The target was a CobQ/CobB/MinD/ParA nucleotide binding domain-containing protein from Caldanaerobius.

Target sequence: MKELYIIVGHYGSGKTEIALNLAIKLLDEGKGPINLVDLDFINPYFRSRNFTEQYKEMGINIISTEEHYRTLDMPALSPRIFGALQDYKPTVFDVGGDDVGALALGYFYNYLSKMNYEMWYVINANRPMTATAEKAYNYLVSIERASRLKVTHLLNNTHLLHETTVQDIKKGNELCRELSKLCGLPIKYTVGKKEILEGIKDVAGEVFYIKNINSHLLMEAIK

Starting minibinder sequence: NLFLEFLQLAMIVGREMGDIGFVSPSGKKIVEQAIELAKKLLNDPDAFKEFMSDMPADYDPDVMREILERILKEFEERKKWMDSQ

All the structures and binding effects described here were predicted by computation, and none was measured.

## Design 1: V63K

V63K put a lysine in the binder's fourth helix, and in silico the result underperformed the starting sequence by a wide margin. Val63 had only grazed the target's Arg145, and with lysine the binder could not be placed reliably. Repulsion between two positive side chains was a plausible cause. The starting sequence remained the working design, the best so far and the basis for the next edit.

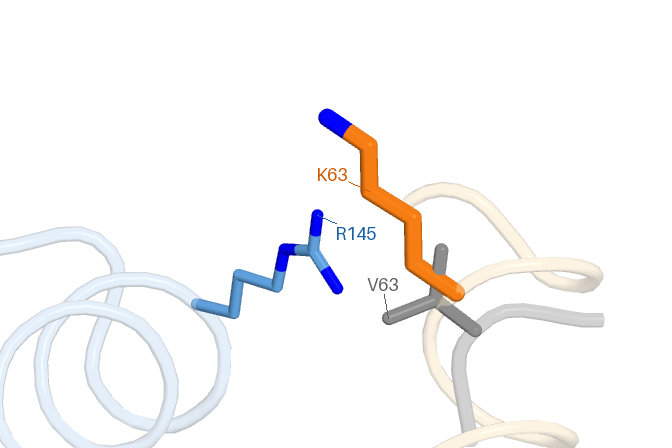
V63K beside target Arg145, with the old side chain in gray, the new one in orange and the target in blue. These views use one predicted model apiece and draw its polar contacts as dashes; the description keeps to bonds found in a majority of the models.

## Design 2: A10Q

A10Q, in the binder's first helix, underperformed in silico and was dropped. Ala10 had rested against the target's Val100, while the glutamine version gave no dependable pose. A longer, polar side chain may have been a poor fit where a methyl group had met a hydrophobic surface.

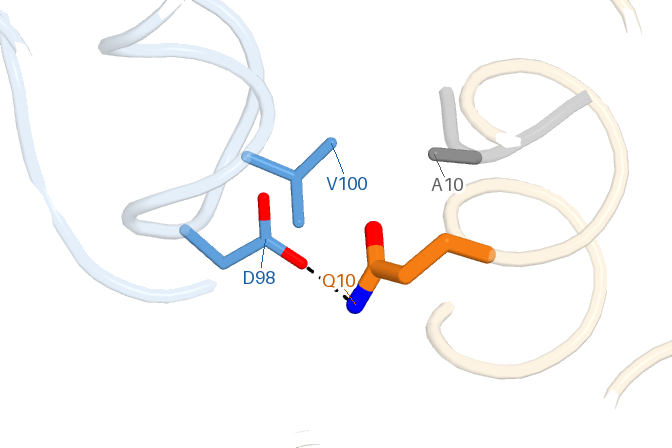
A10Q with target Asp98 and Val100.

## Design 3: I67L

With I67L in the fourth helix, the binder roughly matched the working design in silico. Ile67 had touched the target's Ala146, whereas leucine leaned on its Asp99 and Leu103. Elsewhere, binder Glu74 gained a hydrogen bond to target His10, and binder Gln8 lost contact with target Phe41. The two aliphatic isomers seemed to offer comparable packing, and isoleucine stayed.

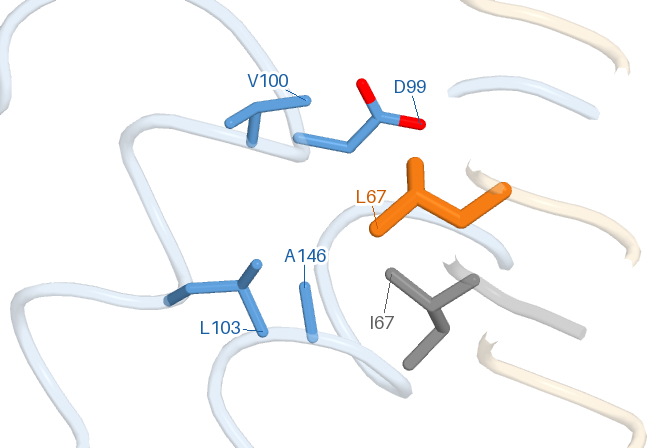
I67L among target Asp99, Val100, Leu103 and Ala146.

## Design 4: L7W

L7W enlarged a side chain on the first helix and made no appreciable difference in silico. Tryptophan kept leucine's contacts with the target's Phe41, Val100 and Ala104, reached Leu103, and hydrogen-bonded to the Val100 backbone. Binder Gln8 and Met11 picked up contacts too. The added contacts brought no predicted advantage, so Leu7 was retained.

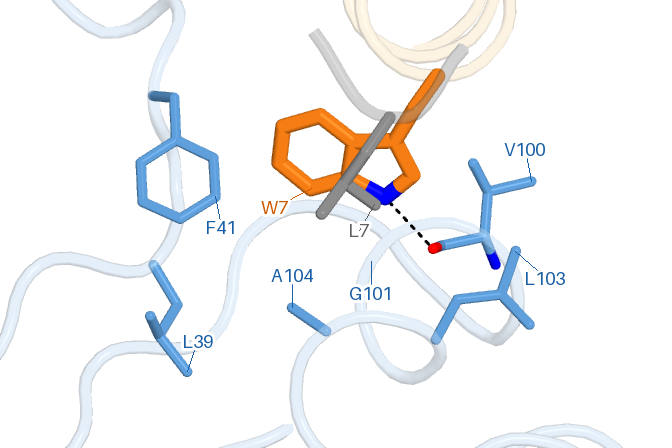
L7W with nearby target residues, including Phe41, Val100, Leu103 and Ala104.

## Design 5: I67D

I67D introduced a negative charge into the fourth helix, and the design heavily underperformed in silico. Isoleucine had packed against target Ala146, but aspartate left no trustworthy pose to inspect. Since leucine had been tolerated, the likely problem was trading hydrophobic surface for a carboxylate, which is costly to bury, especially near the target's Asp99. The edit was discarded.

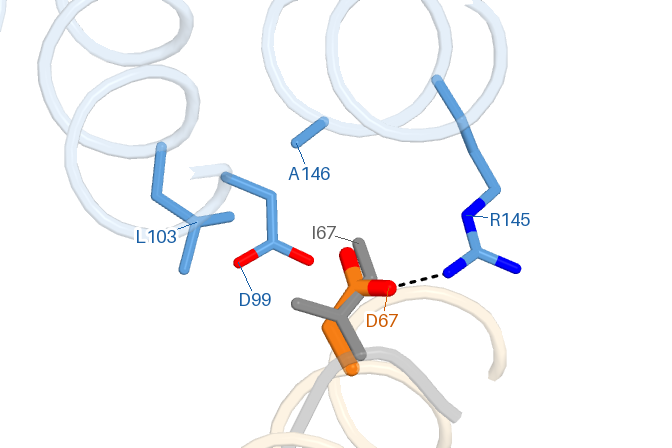
I67D with target Asp99, Leu103, Arg145 and Ala146.

## Design 6: I67Y

Tyrosine at the same position, I67Y, underperformed the working design in silico and was set aside. The binder's placement was again uncertain, so the ring's contacts were unknown. The space beside target Ala146 had accepted isoleucine and leucine, and perhaps could not accommodate a large aromatic group with a polar tip.

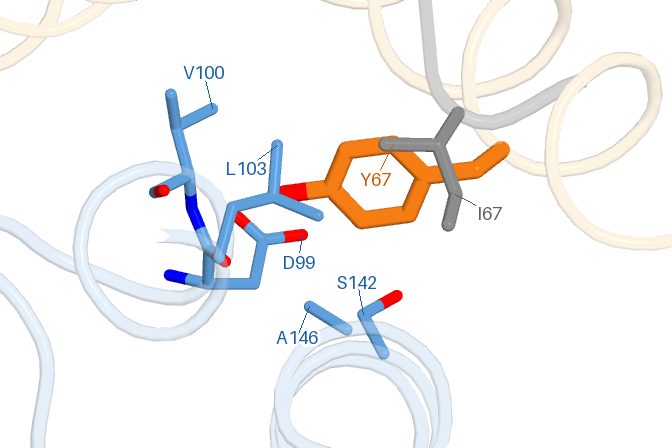
I67Y with target Asp99, Val100, Leu103, Ser142 and Ala146.

## Design 7: E66R

E66R reversed a charge on the fourth helix, and the design underperformed in silico. Glu66 had formed a salt bridge with the target's Arg145, and the arginine version yielded no convincing complex. The edit had presumably turned an attraction into a repulsion. Glutamate was kept.

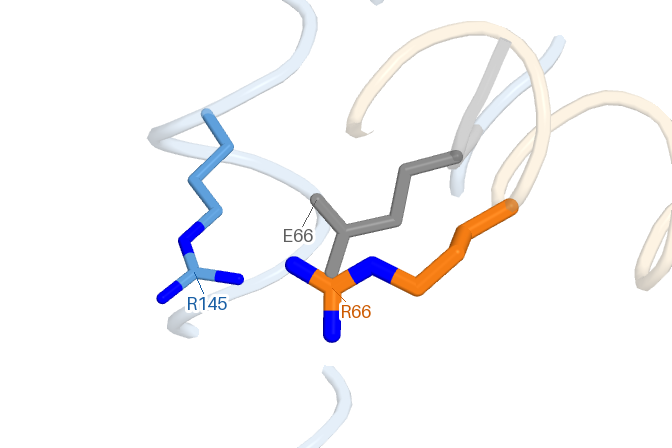
E66R beside target Arg145.

## Design 8: S26K

S26K, in the binder's second helix, outperformed the working design in silico. Neither serine nor lysine made a consistent contact with the target, but the binder settled into a different pose. Its Arg15 gained a backbone-to-backbone hydrogen bond with target Phe41, and its Ile67 reached target Leu103. Meanwhile, binder Phe3 left that leucine, and binder Leu7 left target Phe41 and Val100.

These contacts did not clearly explain the gain, which may have been indirect. The S26K variant became the working design.

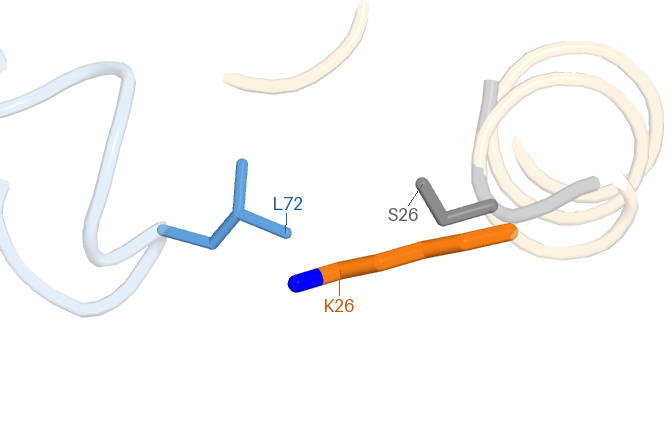
S26K near target Leu72, with the old binder laid onto the new pose.

## Design 9: Q8Y

Q8Y placed an aromatic ring on the first helix and, in silico, underperformed the new working design. Gln8 had hydrogen-bonded to the backbone of target Met74. Tyrosine instead lay against the target's Tyr69 and Pro75, the pose moved, and binder Arg15 exchanged its backbone bond with target Phe41 for contact with Ile42. An amide apparently suited this exposed target backbone better than a ring did, and Gln8 stayed.

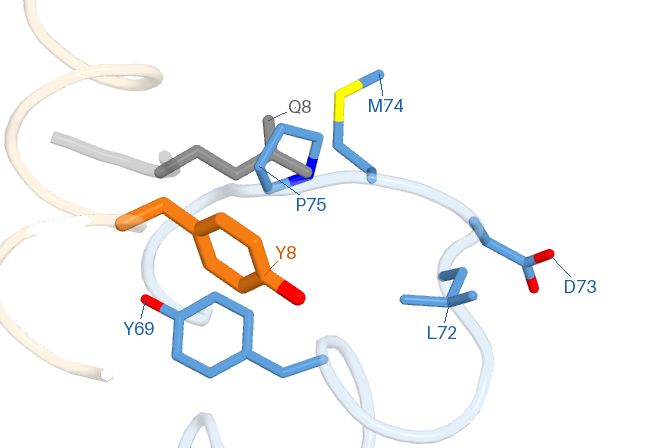
Q8Y with target Tyr69, Leu72, Asp73, Met74 and Pro75.

## Design 10: E66R

E66R, now made alongside Lys26, underperformed in silico once more and was rejected. This time there was a pose to examine. The salt bridge to target Arg145 was gone, and the new arginine sat close to that same positive charge, which supported the electrostatic explanation. Binder Phe3 and Leu7 gained some packing, while binder Ile67 lost its contact with target Leu103.

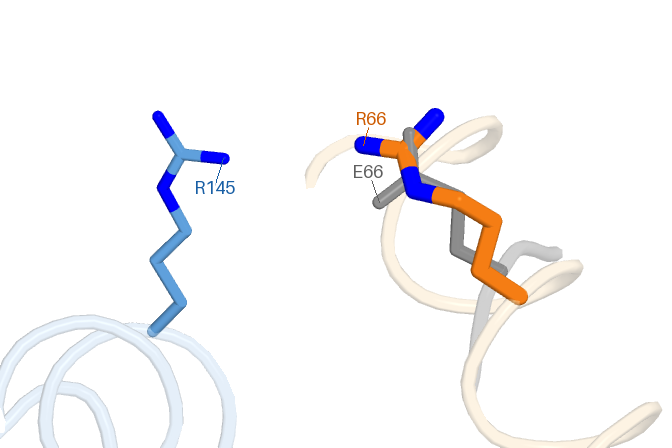
E66R and the target's Arg145.

## Design 11: R70F

The design carrying R70F, in the binder's fourth helix, underperformed in silico. Binder Arg70 had made a salt bridge with target Asp99. Phenylalanine packed against the target's Asp99, Asn138, Tyr139 and Ser142, and the binder shifted, losing the backbone bond between its Arg15 and target Phe41. Broader contact with a largely polar patch was probably a poor substitute for a charge pair. The arginine was retained.

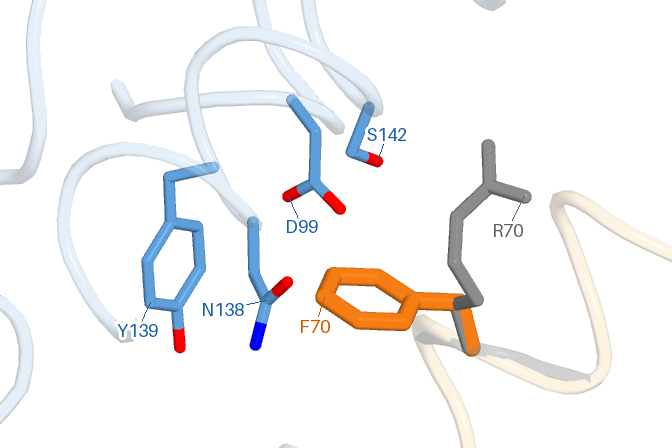
R70F with target Asp99, Asn138, Tyr139 and Ser142, with the old binder superimposed on the new pose.

## Design 12: V63K

Repeated in the presence of Lys26, V63K underperformed drastically in silico and was discarded. In this working design, Val63 lay against target Arg145, and lysine again left the complex without a reliable arrangement. Two similar results suggested that a positive charge was poorly tolerated beside that arginine.

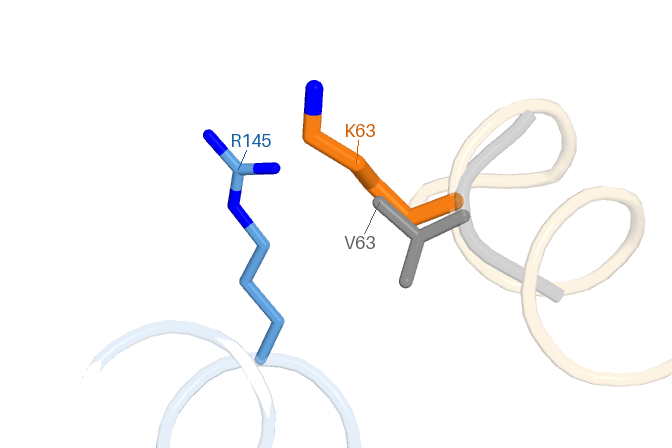
V63K next to target Arg145.

## Design 13: V63Q

V63Q put a neutral, polar residue at that position and underperformed in silico, though less severely than lysine. Glutamine touched target Arg145 just as valine had, so the contacts alone did not account for the loss. One reading was that the site preferred a compact nonpolar residue, with positive charge adding a further penalty. Val63 stayed.

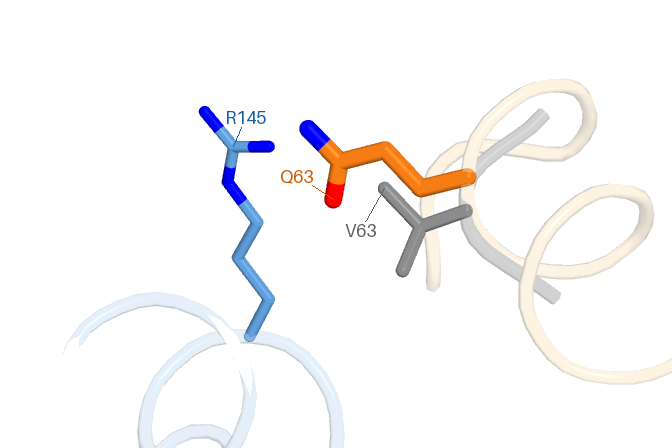
V63Q next to target Arg145.

## Design 14: D58I

D58I, in a binder loop, came out about level with the working design in silico. Asp58 had only brushed target Arg148. Isoleucine hydrogen-bonded to it through the binder's backbone, an interaction that needs no particular side chain. Binder Leu7 and Ile12 gained packing, and binder Arg15 formed a salt bridge with target Glu66, yet there was no net benefit and the edit was not adopted.

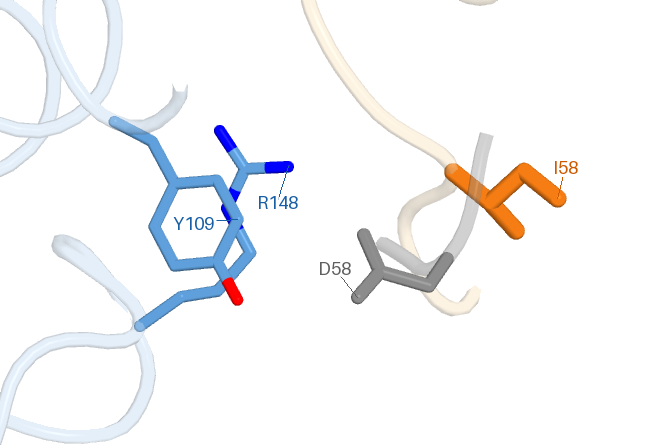
D58I with target Tyr109 and Arg148.

## Design 15: I12G

I12G removed a side chain from the first helix and left performance essentially unchanged in silico. Ile12 had touched target Leu72, whereas glycine had no lasting partner. As the pose moved, binder Leu4 met target Met74, and binder Arg15 lost its backbone bond to target Phe41. The isoleucine seemed to contribute little at this stage, but it remained in the working design.

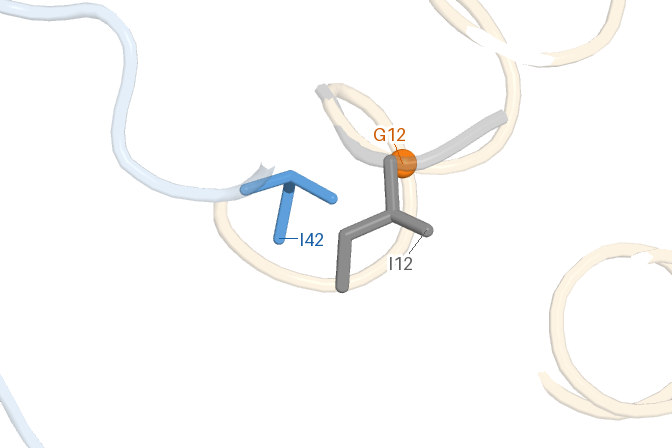
I12G near target Ile42, with the old binder overlaid on the new pose.

## Design 16: I67V

Shortening a fourth-helix side chain with I67V gave a result on par with the working design in silico. Valine touched the same target residues as isoleucine: Asp99, Leu103 and Ala146. The pose shifted, bringing binder Leu4 onto target Met74 and Pro75, and binder Met55 onto target Tyr107. The position appeared to need a branched aliphatic residue, with some latitude in size. Ile67 was kept.

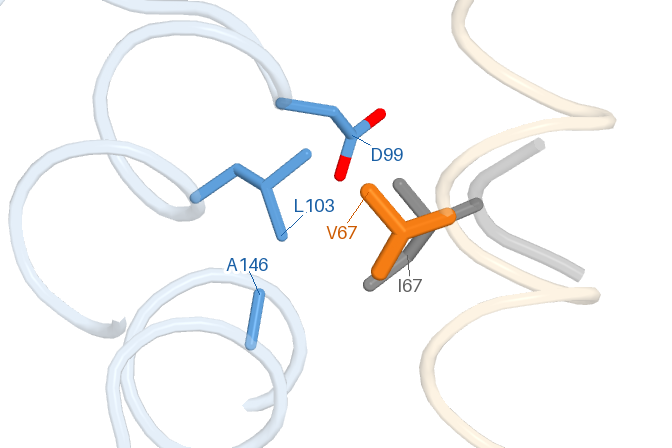
I67V among target Asp99, Leu103 and Ala146.

## Design 17: G14M

G14M added a side chain to the first helix, and the design outperformed the working design in silico. Glycine had scarcely reached the target's Phe41 and Ile42, while methionine packed against its Ile42, Asp98 and Val100. The flexible, nonpolar chain probably filled an empty space, and replacing glycine may also have steadied the helix.

Binder Arg15 traded its backbone bond with target Phe41 for a hydrogen bond to the backbone of target Tyr69, and binder Lys26 now touched target Leu72. G14M joined S26K in the working design.

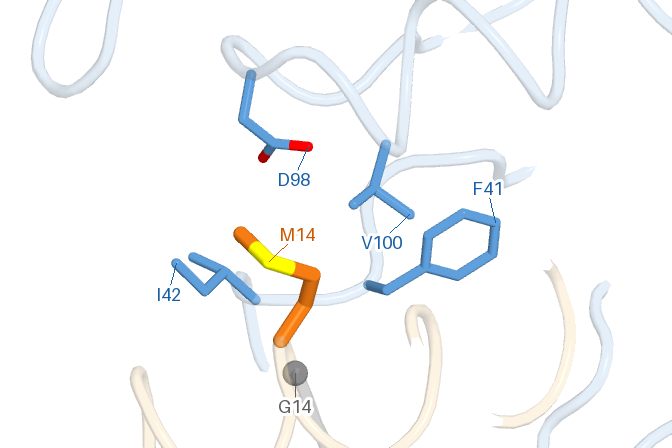
G14M with target Phe41, Ile42, Asp98 and Val100.

## Design 18: M11I

M11I, about a helical turn from binder Met14, outperformed the working design in silico and was kept. Methionine had contacted the target's Phe41 and Leu77, and isoleucine held both while adding Ala76. Binder Gln8 gained a hydrogen bond to that alanine's backbone, and binder Leu7 settled against target Leu103 and Tyr107.

In exchange, binder Ile12 left target Pro75, binder Arg15 lost its bond to the target's Tyr69 backbone, and binder Lys26 left target Leu72. The shorter, branched side chain may have let the helix sit more snugly.

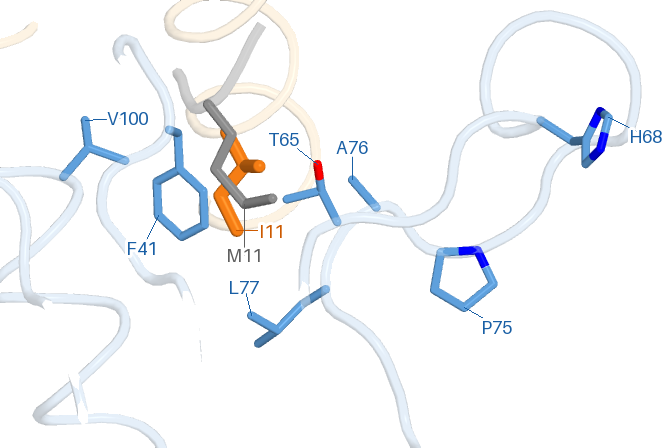
M11I with surrounding target residues, including Phe41, Pro75, Ala76 and Leu77.

The best design overall carried S26K, G14M and M11I. It far outperformed the starting sequence in silico, and its interface was predicted with confidence.

Final sequence: NLFLEFLQLAIIVMREMGDIGFVSPKGKKIVEQAIELAKKLLNDPDAFKEFMSDMPADYDPDVMREILERILKEFEERKKWMDSQ

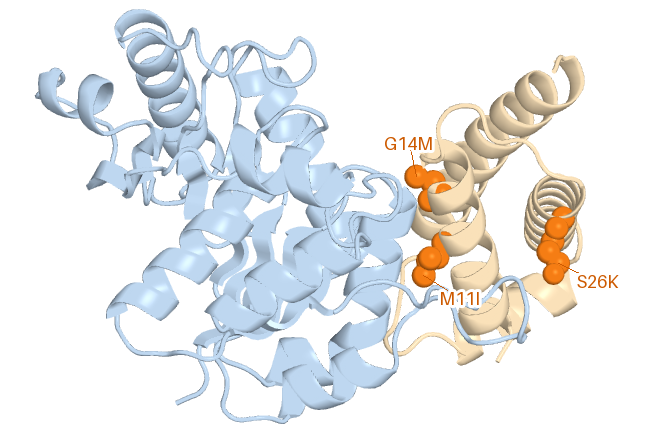
The whole final complex, with the target in pale blue, the binder in pale orange and the side chains from S26K, G14M and M11I as orange spheres.

So what did this target want from a binder? The predictions favored two helices covering its hydrophobic surface around Phe41, Ile42, Leu77, Val100, Leu103 and Tyr107. On the binder's first helix, they favored a branched isoleucine at position 11, a longer methionine at 14 and a small alanine at 10. Glutamine at 8, which ended up hydrogen-bonded to the backbone of target Ala76 and Leu77, was preferred to tyrosine. Positions 7 and 12 were more forgiving, accepting tryptophan and glycine respectively.

On the fourth helix, the predictions favored valine at 63 and isoleucine, leucine or valine at 67, together with two charge pairs: binder Glu66 with target Arg145, and binder Arg70 with target Asp99. Lysine was also favored at 26 in the second helix. It finally rested on the target's own Arg70 and hydrogen-bonded to its backbone, although the benefit had appeared before those contacts did.

The changes to avoid, according to the predictions, were positive charges facing target Arg145, longer polar residues at binder positions 10 and 63, an acid or a bulky ring at 67, and aromatic packing in place of the polar interactions at 8 and 70.